The target was a DUF4318 domain-containing protein from Carnobacterium, possibly one domain of it: MKKGFLIDLVDTIPNNPTDDFICRLIEKQCNRDNEKVVFIQREKPIRFCLNDQITYEATLTLTNRAGQLVFCKEI

The starting binder was an antibody Fv: VH: QVQLVQSGAEVKKPGASVKVSCKVSGYTSNFYMTHWVRQAPGKGLEWMGGFITLLRSAIYAQKFQGRVTMTEDTSTDTAYMELSSLRSEDTAVYYCATQRLGRGGKHALDPWGQGTLVTVSS VL: QSVVTQPPSVSAAPGQKVTISCSGSSSIIDDNYVSWYQQLPGTAPKLLIYDDDNRPSGIPDRFSGSKSGTSATLGITGLQTGDEADYYCGTSIIPLMTAVFGGGTKLTVL

The predicted pose of the binder on its target:
């Protein structure tokens, strides 16, 4: 079963954020948590490797409803 | 350890409103969702909606849109579900349940409150 | 549109194995996370399986979950009389941050 998680930095996400904004948000959370992030692709489909171990693909959820969340799913 | 404690049973007349509380304790982070699920006597579980604490936003099941309001008082870590224009069909046990969001969370409802019986009768 | 279907009831003798199915559309089952809940009479539901096939701490390994295509399955081996309960599957619909439950399955242990 592939793991997934939501980015908790929700209060700064603009409507229709750019791919670069999403990548910087992921970097900000990883830096806060002392986790290494290396991007494989910084444009959709956004993909990154966390701690030289697991690769994730990032997507947006809740777009146009109660706010926006970034979901990172293991690939 | 996370615990959910709900307010006590309620008896209401048709047309009234009910507000059920759910005290959420034991989270070290406020990145979680409080879900509300009801169960009519002898029936299955029915998802009503939920509230995402960090977004200060509720998401409602379509069936309840317009009749339900879900809120949270962050000073007391208490979630509320208010259902208006009650009908006899709203007689049910109402549960709160939480889902930790972010890293280490489960995509599931765990734990659950003990349930609050709401009886709607004339 | 989307309904999550479970058999209304299943039964077996102590020591036997049962499976309980949970089916729906691809957008409900295949694309999302399935969880299973046990509800003993007069009690709140209790999480048995999350993220398709993971057991939370304290759930014995005779409970298992799996998912293939648009169908998820709860397996229970070594049935005990204490397993007599209602069982629900649920899905977490990530794009919408919503959830859907199956109709429930009554397990009788004869």
């Amino acid at each position: 079963m592939k793991k997934g998680f939501l980015i908790d930095l929700v209060d700064t996400i603009p409507n229709n954020p750019t791919d670069d904004f999403i990548c910087r948000l992921i970097e900000k959370q990883c830096n806060r948590d002392n986790e290494k992030v290396v991007f494989i692709q910084r444009e959709k489909p956004i993909r990154f490797c966390l701690n030289d171990q697991i690769t994730y693909e990032a997507t947006l959820t809740l777009t146009n409803r109660a706010g926006q969340l970034v979901f990172c799913k293991e690939i | 350890q996370v615990q959910l404690v709900q307010s006590g049973a309620e008896v209401k007349k048709p047309g009234a409103s009910v507000k059920v509380s759910c005290k959420v304790s034991g989270y070290t982070s406020n990145f979680y969702m409080t879900h509300w699920v009801r169960q009519a006597p002898g029936k299955g579980l029915e998802w009503m909606g939920g509230f995402i604490t960090l977004l200060r936003s509720a998401i409602y099941a379509q069936k309840f849109q317009g009749r339900v309001t879900m809120t949270e008082d962050t000073s007391t870590d208490t979630a509320y579900m208010e259902l208006s224009s009650l009908r006899s069909e709203d007689t049910a046990v109402y549960y709160c349940a939480t889902q930790r969001l972010g890293r280490g969370g489960k995509h599931a409802l765990d734990p659950w409150g003990q349930g609050t019986l709401v009886t709607v009768s004339s | 549109q989307s309904v999550v279907t479970q058999p209304p009831s299943v039964s077996a003798a102590p020591g036997q194995k049962v499976t309980i199915s949970c089916s729906g559309s691809s957008s409900i089952i295949d694309d999302n996370y399935v969880s299973w809940y046990q509800q003993l009479p007069g009690t709140a539901p209790k999480l048995l399986i999350y993220d398709d096939d993971n057991r939370p701490s304290g759930i014995p390994d005779r409970f298992s979950g799996s998912k293939s295509g648009t169908s998820a399955t709860l397996g229970i081996t070594g049935l005990q009389t204490g397993d007599e309960a209602d069982y629900y599957c649920g899905t977490s619909i990530i794009p919408l941050m919503t959830a859907v439950f199956g109709g429930g399955t009554k397990l009788t242990v004869l």

The site combined strand residues G4–L6, T61, L69, F71 and K73 with loop residues K2, K3, I7–T12, E35, L62 and R65–Q68, and helical Q29 and D33. Target residues carry no prefix, whereas H: and L: mark the binder's heavy and light chains, each numbered sequentially. All structures were modelled, and every statement about binding is a prediction from them, not a measurement. Each variant was compared with the best design so far, the parent sequence.

The first edit, L:Y33F, removed the hydroxyl from a CDR-L1 tyrosine that lay against M1 and F71. Predicted binding was far stronger, and the variant became the parent sequence. The pose shifted, placing the phenylalanine on K3, G4 and F71 and bringing H:F31 and H:L54 onto L9. A plain ring probably suited this spot because it avoided burying a polar group.

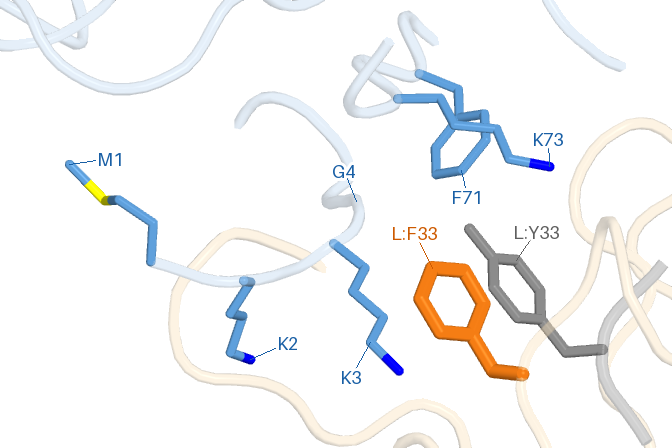
L:Y33F beside K3, G4 and F71, with the old side chain gray, the new one orange and target residues blue. Throughout, dashed lines are the polar contacts of just the one model drawn; some don't hold up in repeat predictions, and the text doesn't count them.

H:L101Q altered a CDR-H3 leucine resting on L6, and L:D51V an aspartate grazing K2. The pair ranked far worse. Glutamine still met L6, and valine brushed M1–K3, but the binder moved and lost its L9 contacts. A polar amide against leucine, or the loss of an acid near lysines, may have been responsible.

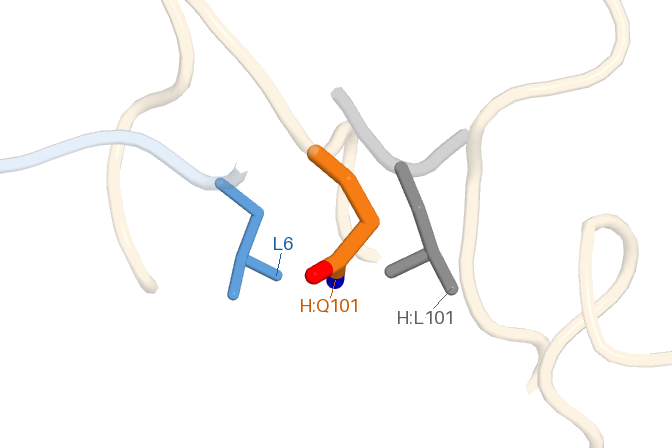
H:L101Q next to L6.

H:F31M replaced the ring covering D8, L9 and L69, while H:G102K enlarged a glycine lying close to L6 and D8. This variant scored far below the parent sequence. It had no reliable pose, so lost ring packing and crowding at the glycine remained conjectures.

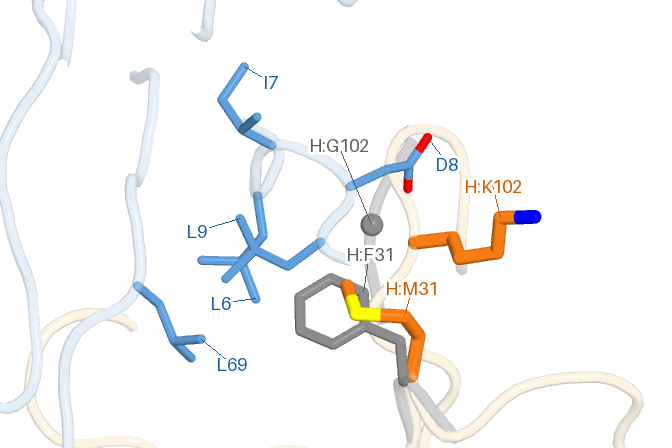
H:F31M and H:G102K near L6–L9 and L69, with the variant overlaid on the earlier pose.

H:R103Q was paired with L:I94Y. The arginine had lain on F5, formed a salt bridge with E35 and hydrogen-bonded through its backbone to K2, L6 and D8; the isoleucine had touched L6 and F71. The ranking was essentially unchanged, and neither edit was kept. Tyrosine preserved the isoleucine's contacts, while glutamine retained only the D8 bond, suggesting that the salt bridge was dispensable.

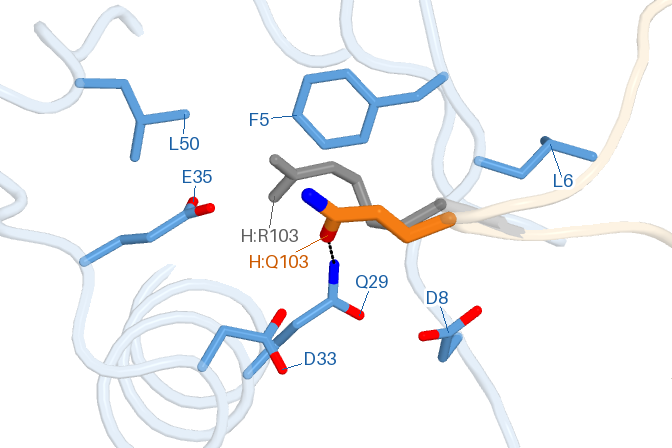
H:R103Q among F5, L6, D8 and E35.

H:S57P changed a CDR-H2 serine bonded to the backbone of A66, and H:G104L a glycine at the edge of K2. Predicted binding was much weaker, and no dependable pose emerged. Proline's rigidity or leucine's bulk might have disturbed either loop.

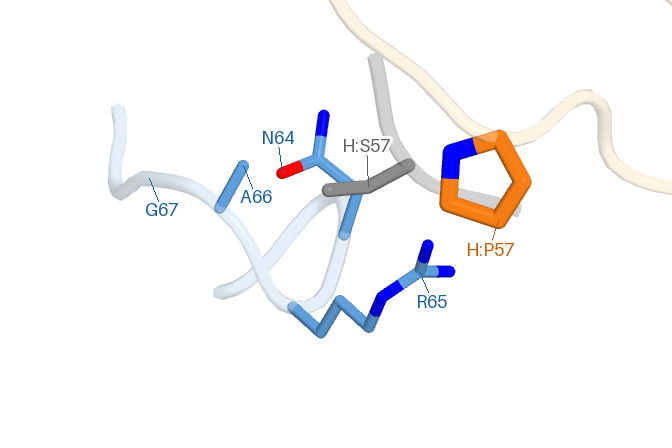
H:S57P beside N64–G67.

H:S57T, H:G102E, H:G105A and L:F33Y came together. The serine had bonded to A66, H:G102 had skirted L6 and D8, the H:G105 backbone had bonded to K2, and the phenylalanine had spanned K3, G4 and F71. The combination ranked far worse. In a shifted pose, threonine only grazed the target, neither glycine replacement held a contact, and tyrosine kept just K3. The restored hydroxyl was a likely contributor, given its earlier effect alone.

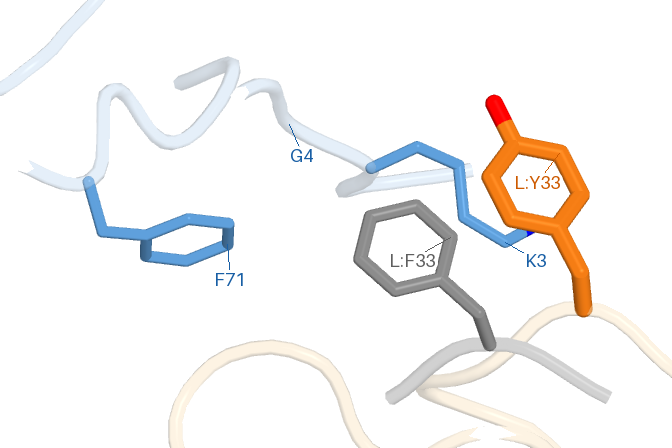
L:F33Y near K3, G4 and F71.

H:S57Y and H:R103Y revisited the serine on A66 and the arginine between F5 and E35. They were joined in CDR-L3 by L:P95S, at a backbone bond to L62, and L:L96N, at a faint L62 contact. The variant scored above the parent sequence and replaced it. H:Y57 rested on A66, and H:Y103 kept the backbone bonds while packing against K2 and F5. L:N96 remained peripheral, but the backbones of L:I94 and L:S95 bonded to T61, and L:D53 paired with K3. These additions plausibly outweighed the lost salt bridge, although no edit could be credited alone.

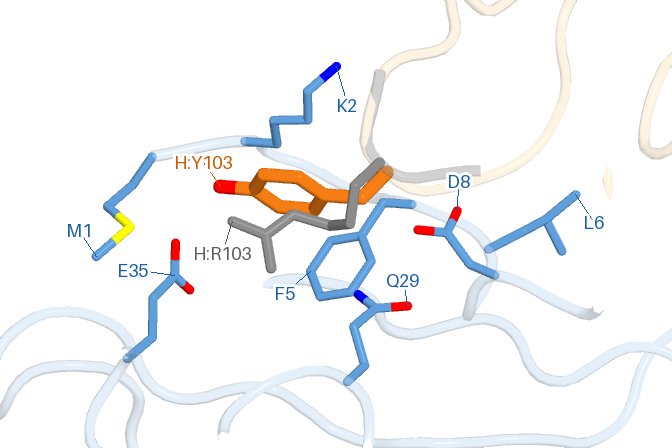
H:R103Y among K2, F5, L6, D8 and E35.

H:L54F and H:L55S replaced leucines lying on L9–D11 and on G67 and L69, respectively. With them came H:G102A, beside F5, L6 and D8, and L:S95Y, at the bonds to T61 and L62. Predicted binding was far weaker. Without a trustworthy pose the cause was unclear, though serine would be expected to cover L69 poorly.

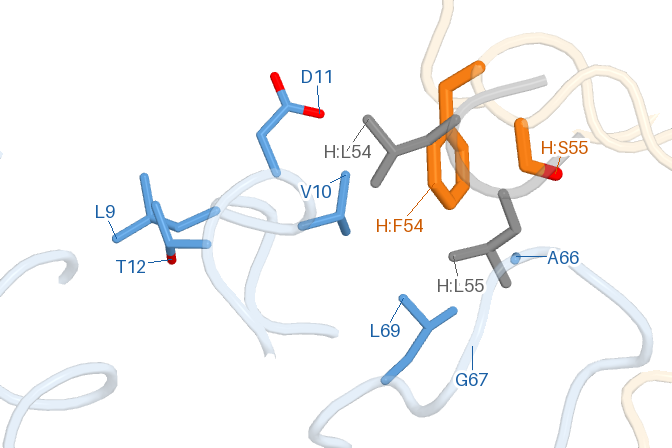
H:L54F and H:L55S facing L9–T12, G67 and L69.

H:Y57L exchanged the tyrosine on A66, and H:G104R the glycine bordering K2. This variant ranked better and was carried forward. Leucine settled against R65, and the neighbouring H:A58 backbone gained a hydrogen bond to that residue, although the T61 bonds disappeared. The new arginine made no persistent contact, so a closer CDR-H2 fit was a plausible but unproven explanation.

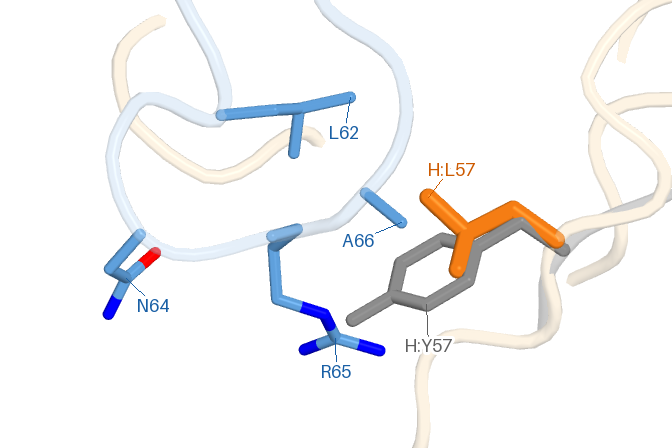
H:Y57L near L62 and N64–A66.

H:N30R and H:I59F changed residues that only brushed V10 and L62/R65, respectively. Alongside them, H:L54R altered the leucine along L9–T12, and H:Y103F the tyrosine on K2 and F5. The variant scored far below the parent sequence. As the pose moved, H:R30 made no stable contact, H:F59 met T63, and H:R54 paired with D8 but approached the like-charged R32. H:F103 lay on F5, E35 and L50 without the former backbone bonds. Lost packing and lost backbone pairing probably both mattered.

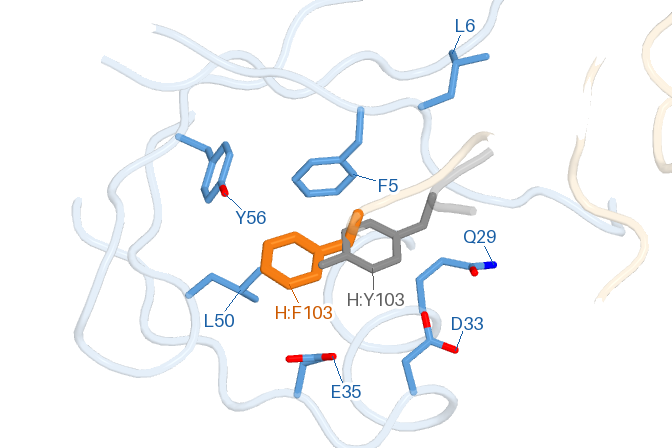
H:Y103F among F5, L6, E35 and L50.

H:L57T, L:F33Y, L:M97T and L:A99W replaced, in order, the leucine on R65, the ring on K3, G4 and F71, a methionine reaching L6, L62 and L69, and an alanine without regular target contact. They ranked much worse. H:T57 touched A66, tyrosine again kept only K3, L:T97 scarcely reached L6 and L69, and tryptophan found no partner. Thinner coverage of the hydrophobic strands was the likely cost.

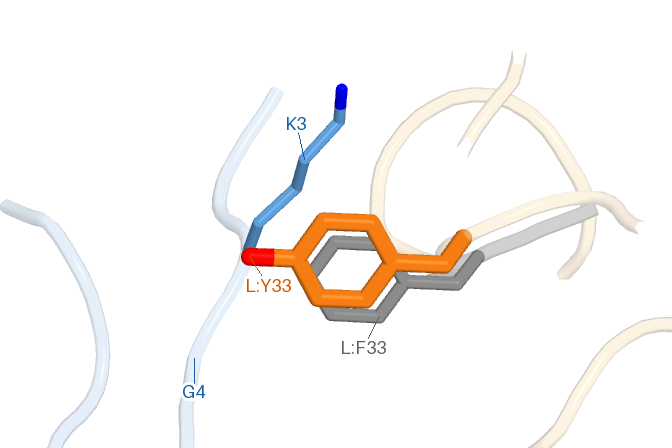
L:F33Y beside K3 and G4, with the old binder overlaid on the new pose.

L:D53K reversed a charge paired with K3, and L:I94G removed a side chain resting on F71. Predicted binding was far weaker. Neither replacement engaged the target, L:F33 left F71, and the L:S95 bond to L62 vanished. The light chain had apparently lost both electrostatic and hydrophobic support.

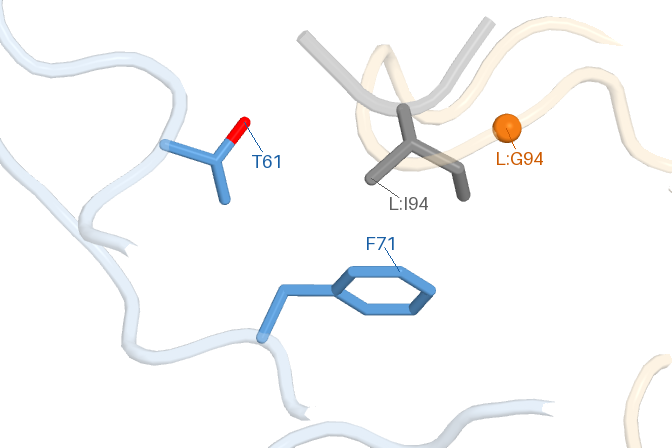
L:I94G near T61 and F71.

H:Y103N alone replaced the ring on K2 and F5. It scored level with the parent sequence, which was retained. Asparagine preserved the backbone bonds to K2, L6 and D8, added a bond to K2 and touched Q29. An aromatic side chain therefore seemed unnecessary here.

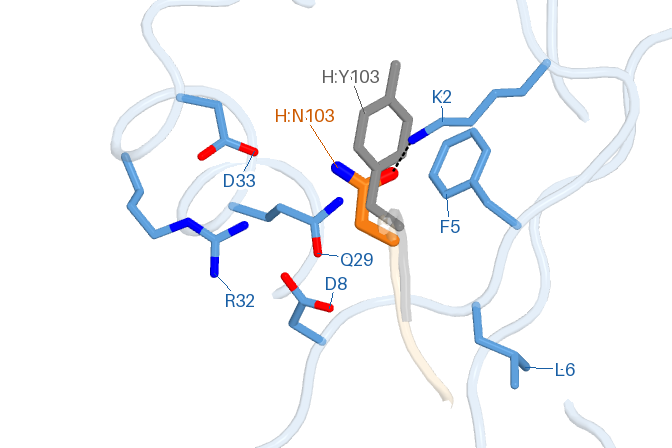
H:Y103N among K2, F5, L6, D8 and Q29.

L:D31E lengthened an aspartate on the fringe of K73. The ranking hardly moved, and the edit was dropped. Glutamate remained just as marginal, consistent with a conserved charge at the rim, and the loss of the H:H107 bond to G4 had no evident cost.

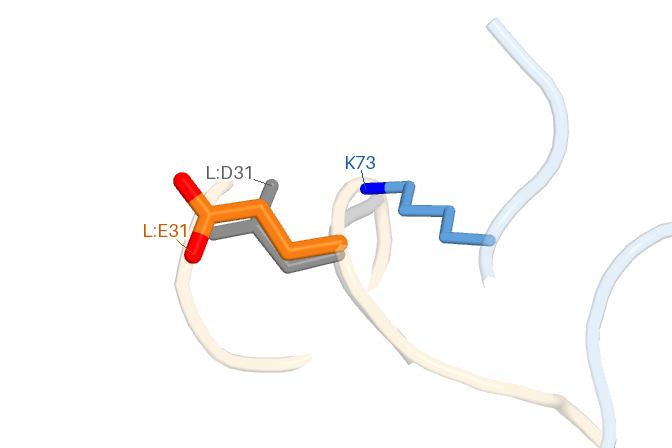
L:D31E beside K73.

H:G102Y enlarged the glycine near F5, L6 and D8, while L:F33L replaced the ring on K3, G4 and F71. The pair ranked far worse and could not be placed with confidence. Crowding in CDR-H3 or loss of the flat aromatic surface could have explained this.

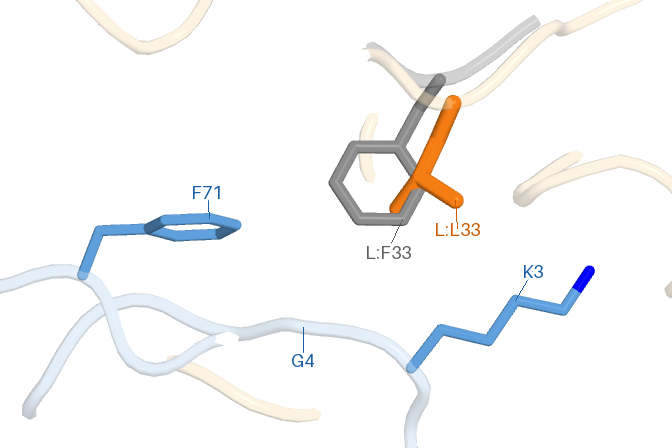
L:F33L near K3, G4 and F71, with the variant overlaid on the earlier pose.

The best design carried H:S57L, H:R103Y, H:G104R, L:Y33F, L:P95S and L:L96N. It had a confidently modelled interface and scored far above the start.

Its sequence was: VH: QVQLVQSGAEVKKPGASVKVSCKVSGYTSNFYMTHWVRQAPGKGLEWMGGFITLLRLAIYAQKFQGRVTMTEDTSTDTAYMELSSLRSEDTAVYYCATQRLGYRGKHALDPWGQGTLVTVSS VL: QSVVTQPPSVSAAPGQKVTISCSGSSSIIDDNFVSWYQQLPGTAPKLLIYDDDNRPSGIPDRFSGSKSGTSATLGITGLQTGDEADYYCGTSIISNMTAVFGGGTKLTVL

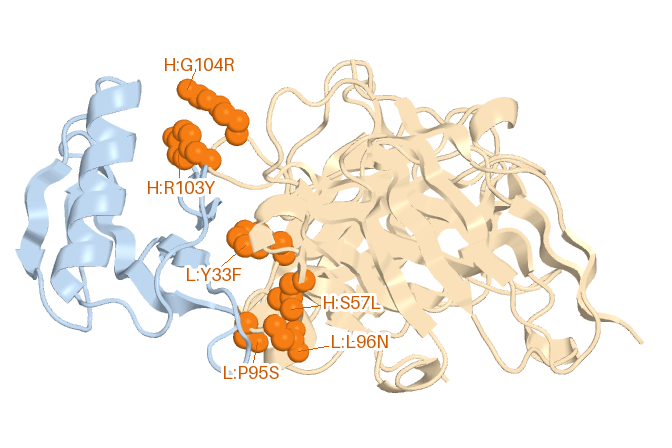
The final complex, with the target pale blue, the binder pale orange and side chains differing from the start as orange spheres.

Overall, the predictions favored hydrophobic coverage of the target's strands and adjoining loops. The clearest preference was phenylalanine over tyrosine at L:33, against K3, G4 and F71. The best design also kept H:F31 on L9 and L69, leucines at H:54, H:55, H:57 and H:101 on L9–T12, L69, R65 and L6, a bulky L:94 on F71, and methionine at L:97 across L6, L62 and L69. Polar support came from aspartates at L:52 and L:53 facing K3, and from backbone bonds at H:58, H:103 and L:95, with H:103 accepting quite different side chains. The predictions argued against restoring the L:33 hydroxyl and, less certainly because those edits came in groups, against replacing glycine at H:102, reversing the charge opposite K3, or putting small or polar residues at the hydrophobic contacts.